Side-chain replacements in a minibinder against a LuxR family regulator from Truepera

The target was a LuxR family transcriptional regulator from Truepera.

Target sequence: MHVWVFSDVRLLQRGLIELVTHLGFTAHAIHTPEVEVALWHLKRTAPPFPPPPPLPTLALFSGTEDDVIRLLQRGYRGYLSPQDDDAQLFKALQALRRGEIWASRELLTRTIGSLSTPQLTEREREVLGLLAQGLSNRAIGERLGISERTVKTHVANLFDKFGVRTRLELAAQVQP

Starting binder sequence: QEEERTPDERFGAWWRRILRFLYRELRRMSPEELRRALRELADAFDLTERQYRALEAWFRARLAAR

Predicted starting complex, target first:
Amino acid sequence: MHVWVFSDVRLLQRGLIELVTHLGFTAHAIHTPEVEVALWHLKRTAPPFPPPPPLPTLALFSGTEDDVIRLLQRGYRGYLSPQDDDAQLFKALQALRRGEIWASRELLTRTIGSLSTPQLTEREREVLGLLAQGLSNRAIGERLGISERTVKTHVANLFDKFGVRTRLELAAQVQP
Amino acid sequence: QEEERTPDERFGAWWRRILRFLYRELRRMSPEELRRALRELADAFDLTERQYRALEAWFRARLAAR
């Protein structure tokens, strides 16, 4: 199996290339025509996550379950924590090569349940949830530690993504 | 009280192989380069400060054994 290994941390990229080679795969530092899957290390940063390359991509990432759902919605086909052992990495890469998704059944169910809705940023999801509880933009800002102006921007983006024009319509997008 | 695990337990078996490979690179670095490299690796895995100190101590013990 040919694996494209990427990390912005150069020393880690070298280490991951050696690990993937040790598992019996052929590791590539760049995208080549032979590459069948990608292993991409993603730094812990605020969303949005970068789009995956146009091949099955396993994200190596330390994050929350909500972050993993967002990665899967972005088109990543699997998630692996840096805390997992190499037996997990080997299995995950083989699964992706077969066209399978590497994630827990619970996360897959939650991800599938959200595919018929617009793709939301983490902040937009948080704002939508609080909006559905009846909080004002000011109260949402206070709860999330952001300005009311920033909340208004997120609400405007939510209106555009759901194609609605009223706060009541937007709140109705959250299932009871 | 959260049970504190060693860096090896937290990283799994493949991480030990990565560290063994990186050991050859890291042992040739200046002290400043080494601190930067260990910090970058810890940040890449989102380690806590305690986990970072455990990683640093583990690596220094291996340097001393040489």

All structures and outcomes below were computed rather than measured, and they remain plausible but untested predictions.

Trial 1. The starting binder received F11→M and R17→A. F11 had grazed target P82, Q83 and D84, while R17 had formed a hydrogen bond to target H22 and a salt bridge to target D86. The variant ranked lower and was set aside. M11 made a backbone hydrogen bond with target Q83, but A17 only brushed target L19. Losing both polar links of the arginine may have outweighed that gain.

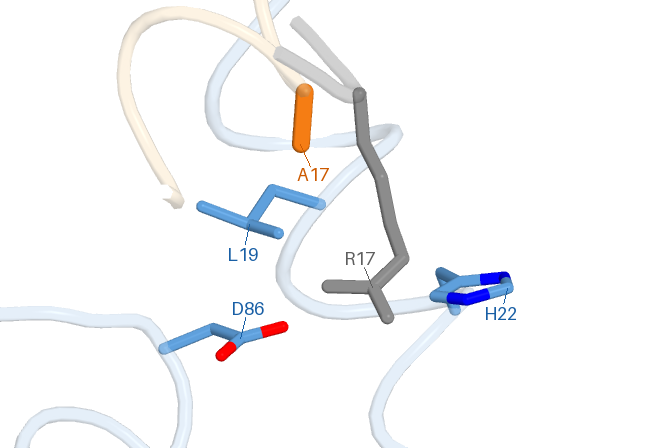
R17→A beside target L19, H22 and D86, with the old side chain in gray, the new one in orange and target residues in blue. Throughout, dashed lines are the polar contacts of just the one model drawn; the description keeps to bonds found in a majority of the models.

Trial 2. F11→S was paired with L22→W. F11 had lain at the edge of the target's P82–D84 loop, and L22 had rested on target L11 and G15. Predicted binding was greatly reduced. No reliable pose emerged, but a helix lying close against a target glycine may have little room for tryptophan.

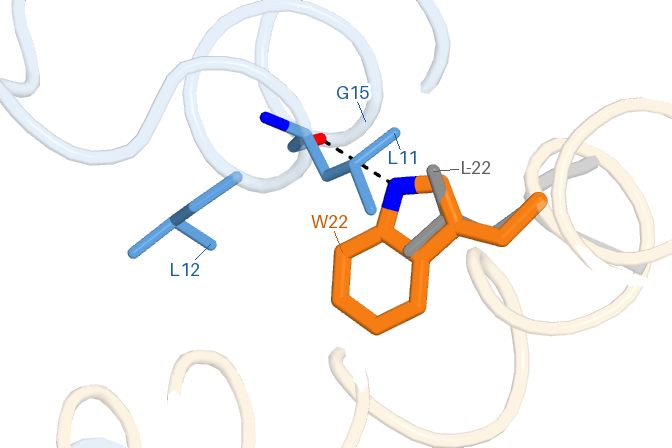
L22→W with target L11, L12 and G15.

Trial 3. The replacements were W14→L and E25→I. W14 had contacted target L16, L19, L60, P82 and D84–D86, with a hydrogen bond to the backbone of D84, and E25 had formed a salt bridge to target R14. The pair was predicted to strengthen binding, and the variant became the working design. L14 settled among target L80, P82, D84, D85 and L89, forming main-chain hydrogen bonds with P82 and D84, while I25 lay against target R14. The smaller leucine probably let the two backbones approach, although its contribution could not be separated from that of I25.

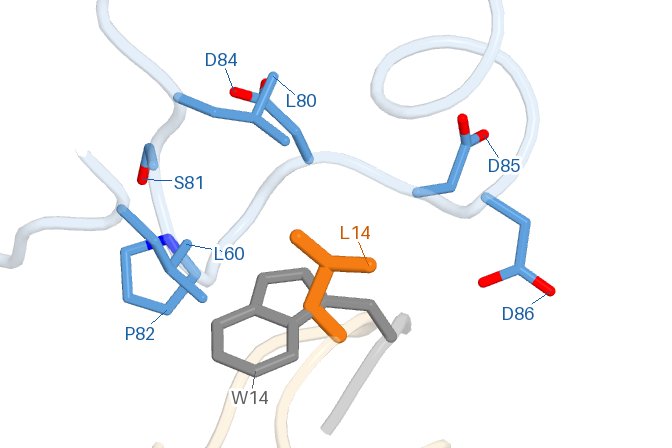
W14→L with target L60 and residues of the L80–D86 stretch, the old binder superimposed on the new pose.

Trial 4. L14→G removed the side chain nestled against the target's L80–D85 stretch and L89, and D43→S changed a residue with no lasting target contact. The variant ranked far below the working design. It could not be placed with confidence. Glycine would be expected both to vacate a hydrophobic site and to loosen the binder's first helix.

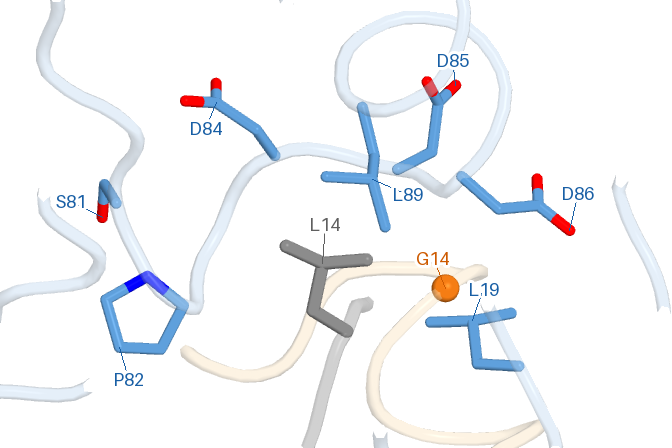
L14→G with target L19, P82, D84, D85, D86 and L89.

Trial 5. Q1→S and F11→E altered two binder loop residues, of which only F11 had reached the target, faintly, at P82. Predicted binding improved, and both replacements were carried forward. Neither new residue held a steady contact. Elsewhere, W15 and R17 gained hydrogen bonds to target Q83 and H22 respectively, and A13 shifted from target D85 to Q83. The benefit appeared indirect, and the contacts did not reveal its cause.

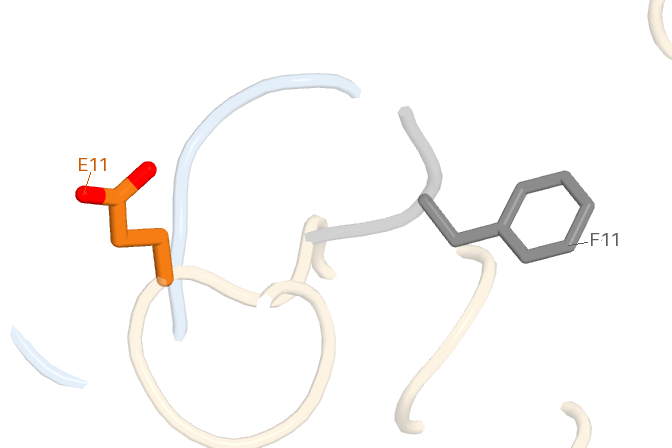
F11→E, with the old binder superimposed on the new pose and no target residue near enough to draw.

Trial 6. A13→N, F45→V and Q51→I were made together. A13 had touched target Q83, Q51 had skimmed the same residue, and F45 had bridged target L12 and P82. The result was expected to be a much weaker binder. N13 stayed on target Q83 and I51 had no steady partner, while V45 kept only target P82 and W15 lost its hold on target P82 and Q83. Valine was plausibly too short to span the hydrophobic surface that phenylalanine had covered.

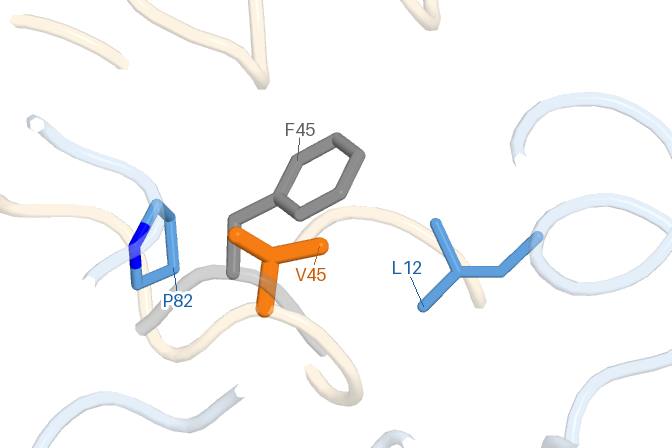
F45→V with target L12 and P82.

Trial 7. A13→R changed the residue lying on target Q83, and I18→V shortened one that met target L12, G15, L16 and L19. Predicted binding was essentially unchanged, so the working design stood. R13 hydrogen-bonded to target Q83, and V18 retained only target G15 and L16. Either both changes mattered little or a polar gain offset the lost packing.

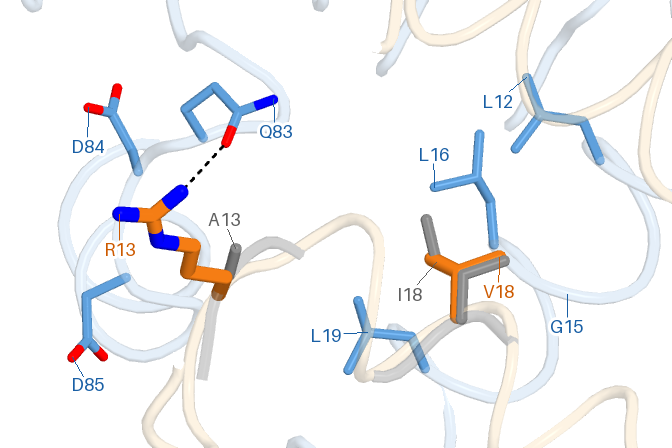
I18→V and A13→R with target L12, G15, L16, L19 and Q83–D85.

Trial 8. Isoleucine was introduced twice, as G12→I and L14→I. G12 had lightly touched target D84–D86, while L14 had packed against those residues and target L80, P82 and L89. The pair was predicted to weaken binding sharply. I12 merely grazed target P82. I14 kept the main-chain bond to target P82 but lost the one to D84, along with the contacts to L80 and L89. Because isoleucine branches next to the backbone, it may fit this site poorly despite matching leucine in size.

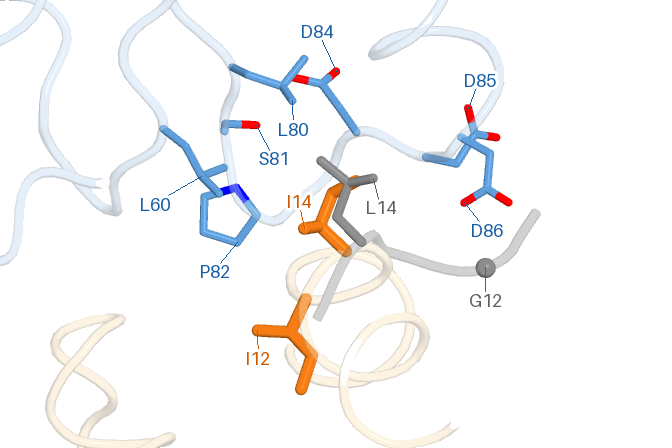
L14→I and G12→I with target L60, L80–P82 and D84–D86.

Trial 9. G12→I was combined with F21→G and I25→P. G12 had bordered target D84–D86, F21 had covered target E18, L19 and H22, and I25 had leaned on target R14. The variant ranked far lower. P25 still met target R14, but I12 and G21 made only faint contacts, and W15 lost its hydrogen bonds to target P82 and Q83. A proline one turn from a new glycine may have distorted the binding face of the helix, though no single replacement could be blamed.

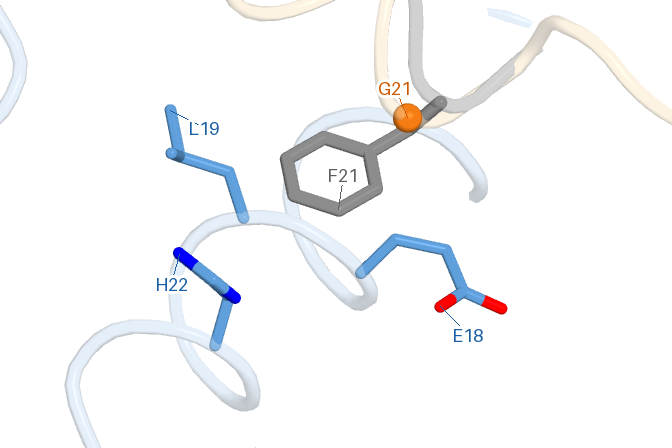
F21→G with target E18, L19 and H22.

Trial 10. F21→Y added a hydroxyl to the ring lying over target E18, L19 and H22, and F45→S removed the ring between target L12 and P82. Predicted binding fell steeply. Y21 preserved the old contacts and added a hydrogen bond to target H22, whereas S45 only just reached target S62. The loss of hydrophobic packing at binder position 45 was therefore the likelier cause.

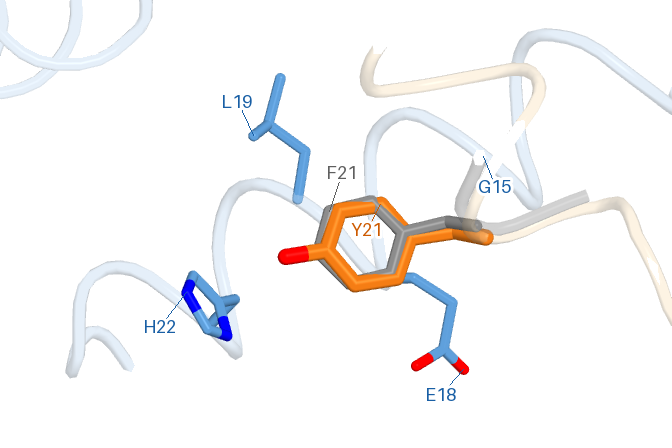
F21→Y with target G15, E18, L19 and H22.

Trial 11. A44→Y and F45→T altered neighbours in the binder's second helix. A44 had made a backbone hydrogen bond with target H41, and F45 had contacted target L12 and P82. This variant was expected to bind far more weakly. With no dependable pose, the explanation was conjectural: tyrosine may have crowded a close approach while threonine left the adjacent site underfilled.

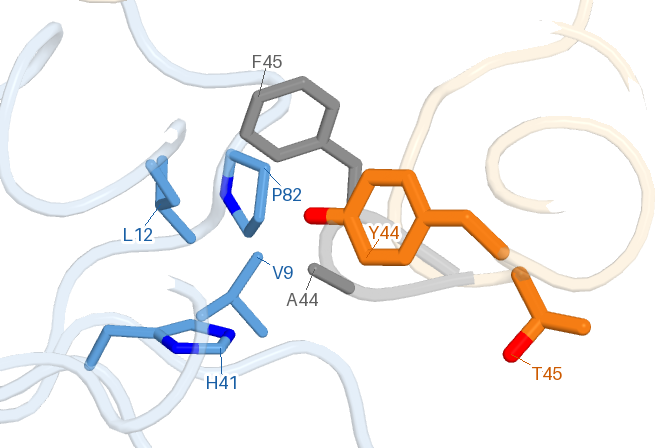
A44→Y and F45→T with target V9, L12, H41 and P82, the variant superimposed on the earlier design's pose.

Trial 12. L14→R replaced the leucine held against the target's L80–D86 stretch, and Q51→H changed a residue in marginal contact with target Q83. The variant ranked much lower. Its placement on the target was uncertain. Although the nearby target aspartates might seem to invite arginine, the leucine had also lain against target L80 and L89, where a charge would probably be costly to bury.

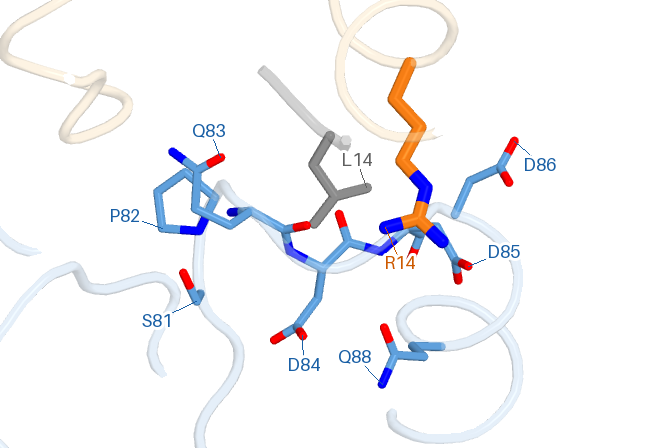
L14→R with target S81–D86 and Q88, the variant superimposed on the earlier design's pose.

Trial 13. L14→M, L22→F and F45→Y were tried together. L14 had occupied the site beside target P82 and L89, L22 had met target L11, R14 and G15, and F45 had spanned target L12 and P82. The set was predicted to weaken binding greatly. No convincing complex was obtained. Each change was chemically modest, which suggested that at least one of these sites selects for shape as well as hydrophobicity.

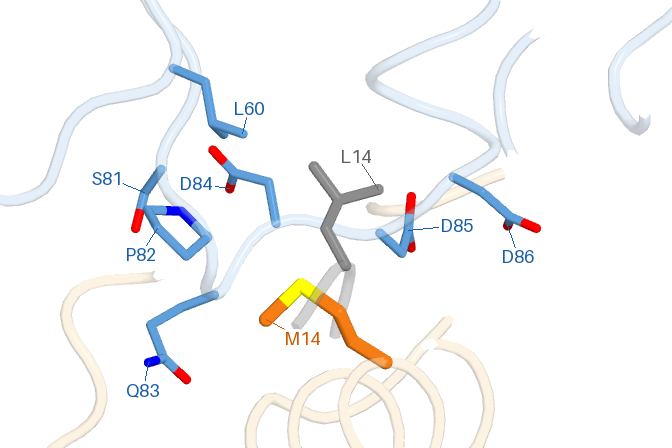
L14→M with target L60 and S81–D86, the variant superimposed on the earlier design's pose.

Trial 14. The replacements were L26→V, A44→L and F45→L. L26 had brushed target L11, A44 had hydrogen-bonded through its backbone to target H41, and F45 had rested on target L12 and P82. Predicted binding was severely reduced. The pose was again unresolved. Leucine may have been too bulky at binder position 44, or a poor substitute for the flat ring at 45.

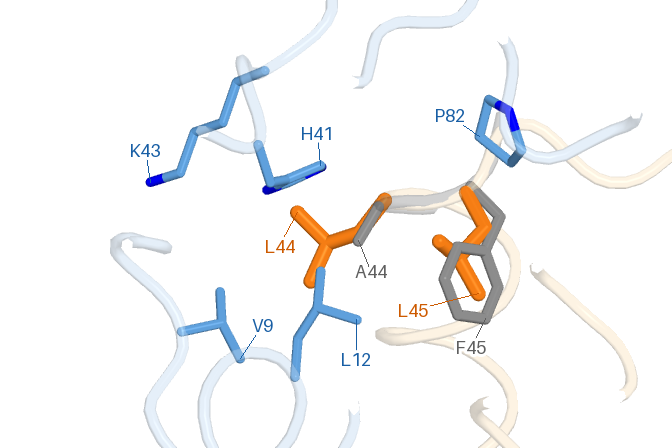
A44→L and F45→L with target V9, L12, H41, K43 and P82.

Trial 15. G12→I was accompanied by R24→P and R60→A. G12 had skirted target D84–D86, and neither arginine had a persistent target contact. The variant ranked about level with the working design and was not adopted. I12 kept the same light contacts, and R17 lost its hydrogen bond to target H22. This tolerance suggested that the losses in trials 8 and 9 came mainly from the companions of G12→I. It also indicated that the first helix could accept a proline at a position outside the interface.

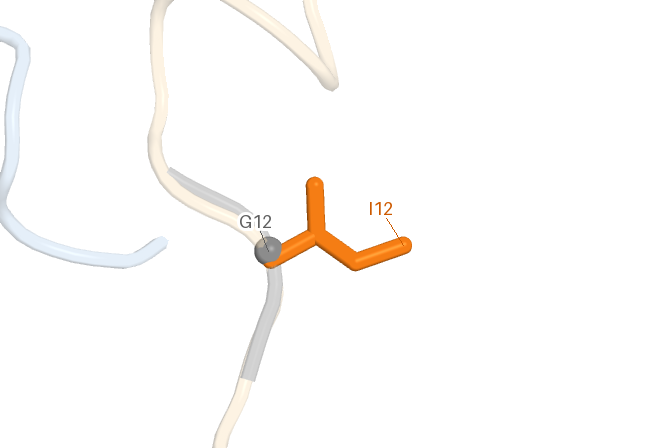
G12→I, with no target residue near enough to draw.

Trial 16. W15→M, F21→G and L47→Y were introduced. W15 had packed against and hydrogen-bonded to target P82 and Q83, F21 had lain across target E18, L19 and H22, and L47 had grazed target Q83. The variant was expected to be a stronger binder and became the working design. M15 had no stable contact, and G21 and Y47 only skimmed target E18 and Q83 respectively. L14 left target P82 and gained target L19 and L60, while A13 moved to target D85. A better hydrophobic seat for L14 may have compensated for the lost aromatic contacts, but the contacts did not fully explain the gain.

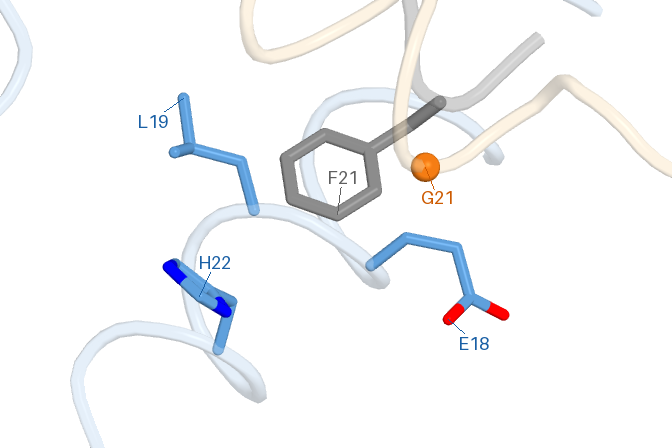
F21→G beside target E18, L19 and H22.

Trial 17. R17→G and I18→V trimmed adjacent binder residues. R17 had contacted target L19, H22 and D86, and I18 had contacted target L12, G15, L16 and L19. Predicted binding stayed about the same, and neither replacement was kept. G17 made only slight contacts and V18 held target L12 and G15. L14 regained target P82, L89 and the main-chain bond to D84, which perhaps balanced the losses.

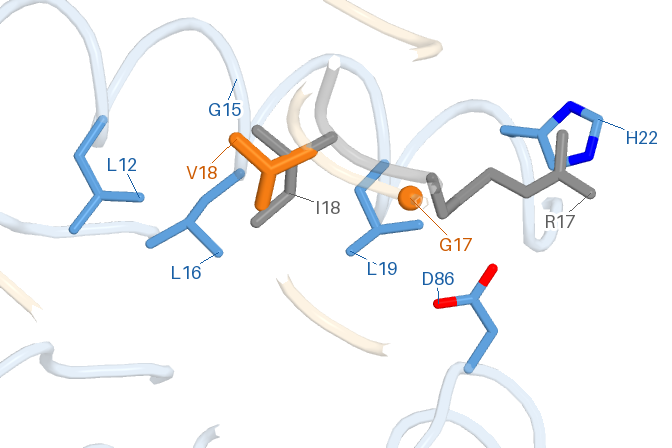
I18→V and R17→G with target L12, G15, L16, L19, H22 and D86.

Trial 18. T6→R, A13→R and I18→V were combined. T6 had no regular partner, A13 had sat on target D85, and I18 had lain along the target helix from L12 to L19. The ranking was effectively unchanged, and the working design was retained. R6 made no steady contact, R13 stayed on target D85 without a salt bridge, and V18 kept target L12 and G15. As in trial 7, binder positions 13 and 18 seemed to allow some latitude.

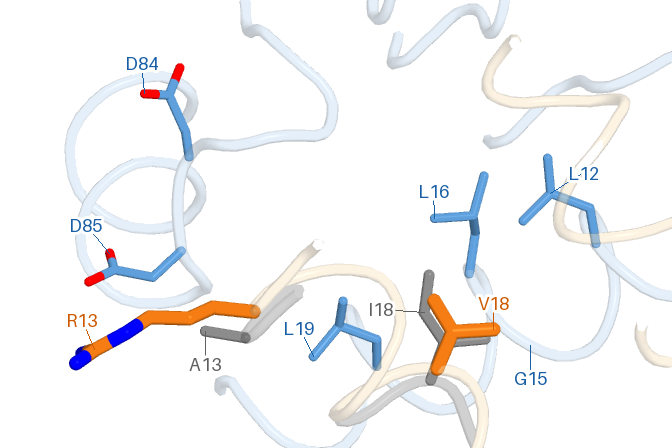
I18→V and A13→R with target L12, G15, L16, L19, D84 and D85.

The best design overall was that of trial 16, which carried Q1→S, F11→E, W14→L, W15→M, F21→G, E25→I and L47→Y. It ranked far above the starting binder, and its interface was predicted with confidence.

Final binder sequence: SEEERTPDEREGALMRRILRGLYRILRRMSPEELRRALRELADAFDYTERQYRALEAWFRARLAAR

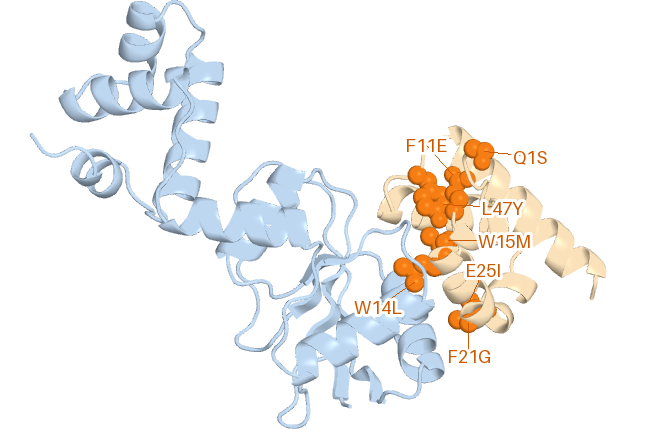
The whole final complex, with the target in pale blue, the binder in pale orange and the side chains that differ from the start as orange spheres.

Taken together, the predictions favored a binder anchored by two closely fitted hydrophobic residues. One was leucine at binder position 14, which finally lay against target L19, L60, D85 and D86. The other was phenylalanine at 45, against target L12, H41, L60 and P82. Binder I18, L22, I25 and L41 supplied aliphatic packing along the target's L11–L19 helix, and the small A44 sat on target V9 with a backbone hydrogen bond to target H41. Valine at binder position 18 and arginine at 13 were tolerated, and the large side chains at 15, 17 and 21 were dispensable in some combinations.

The predictions disfavored every variant with glycine, isoleucine, arginine or methionine at binder position 14, any tested substitute for F45, an aromatic residue at 22, a bulky residue at 44 or proline at 25. Because these replacements always came with others, the evidence was firmest at positions 14 and 45, where the losses recurred across different combinations.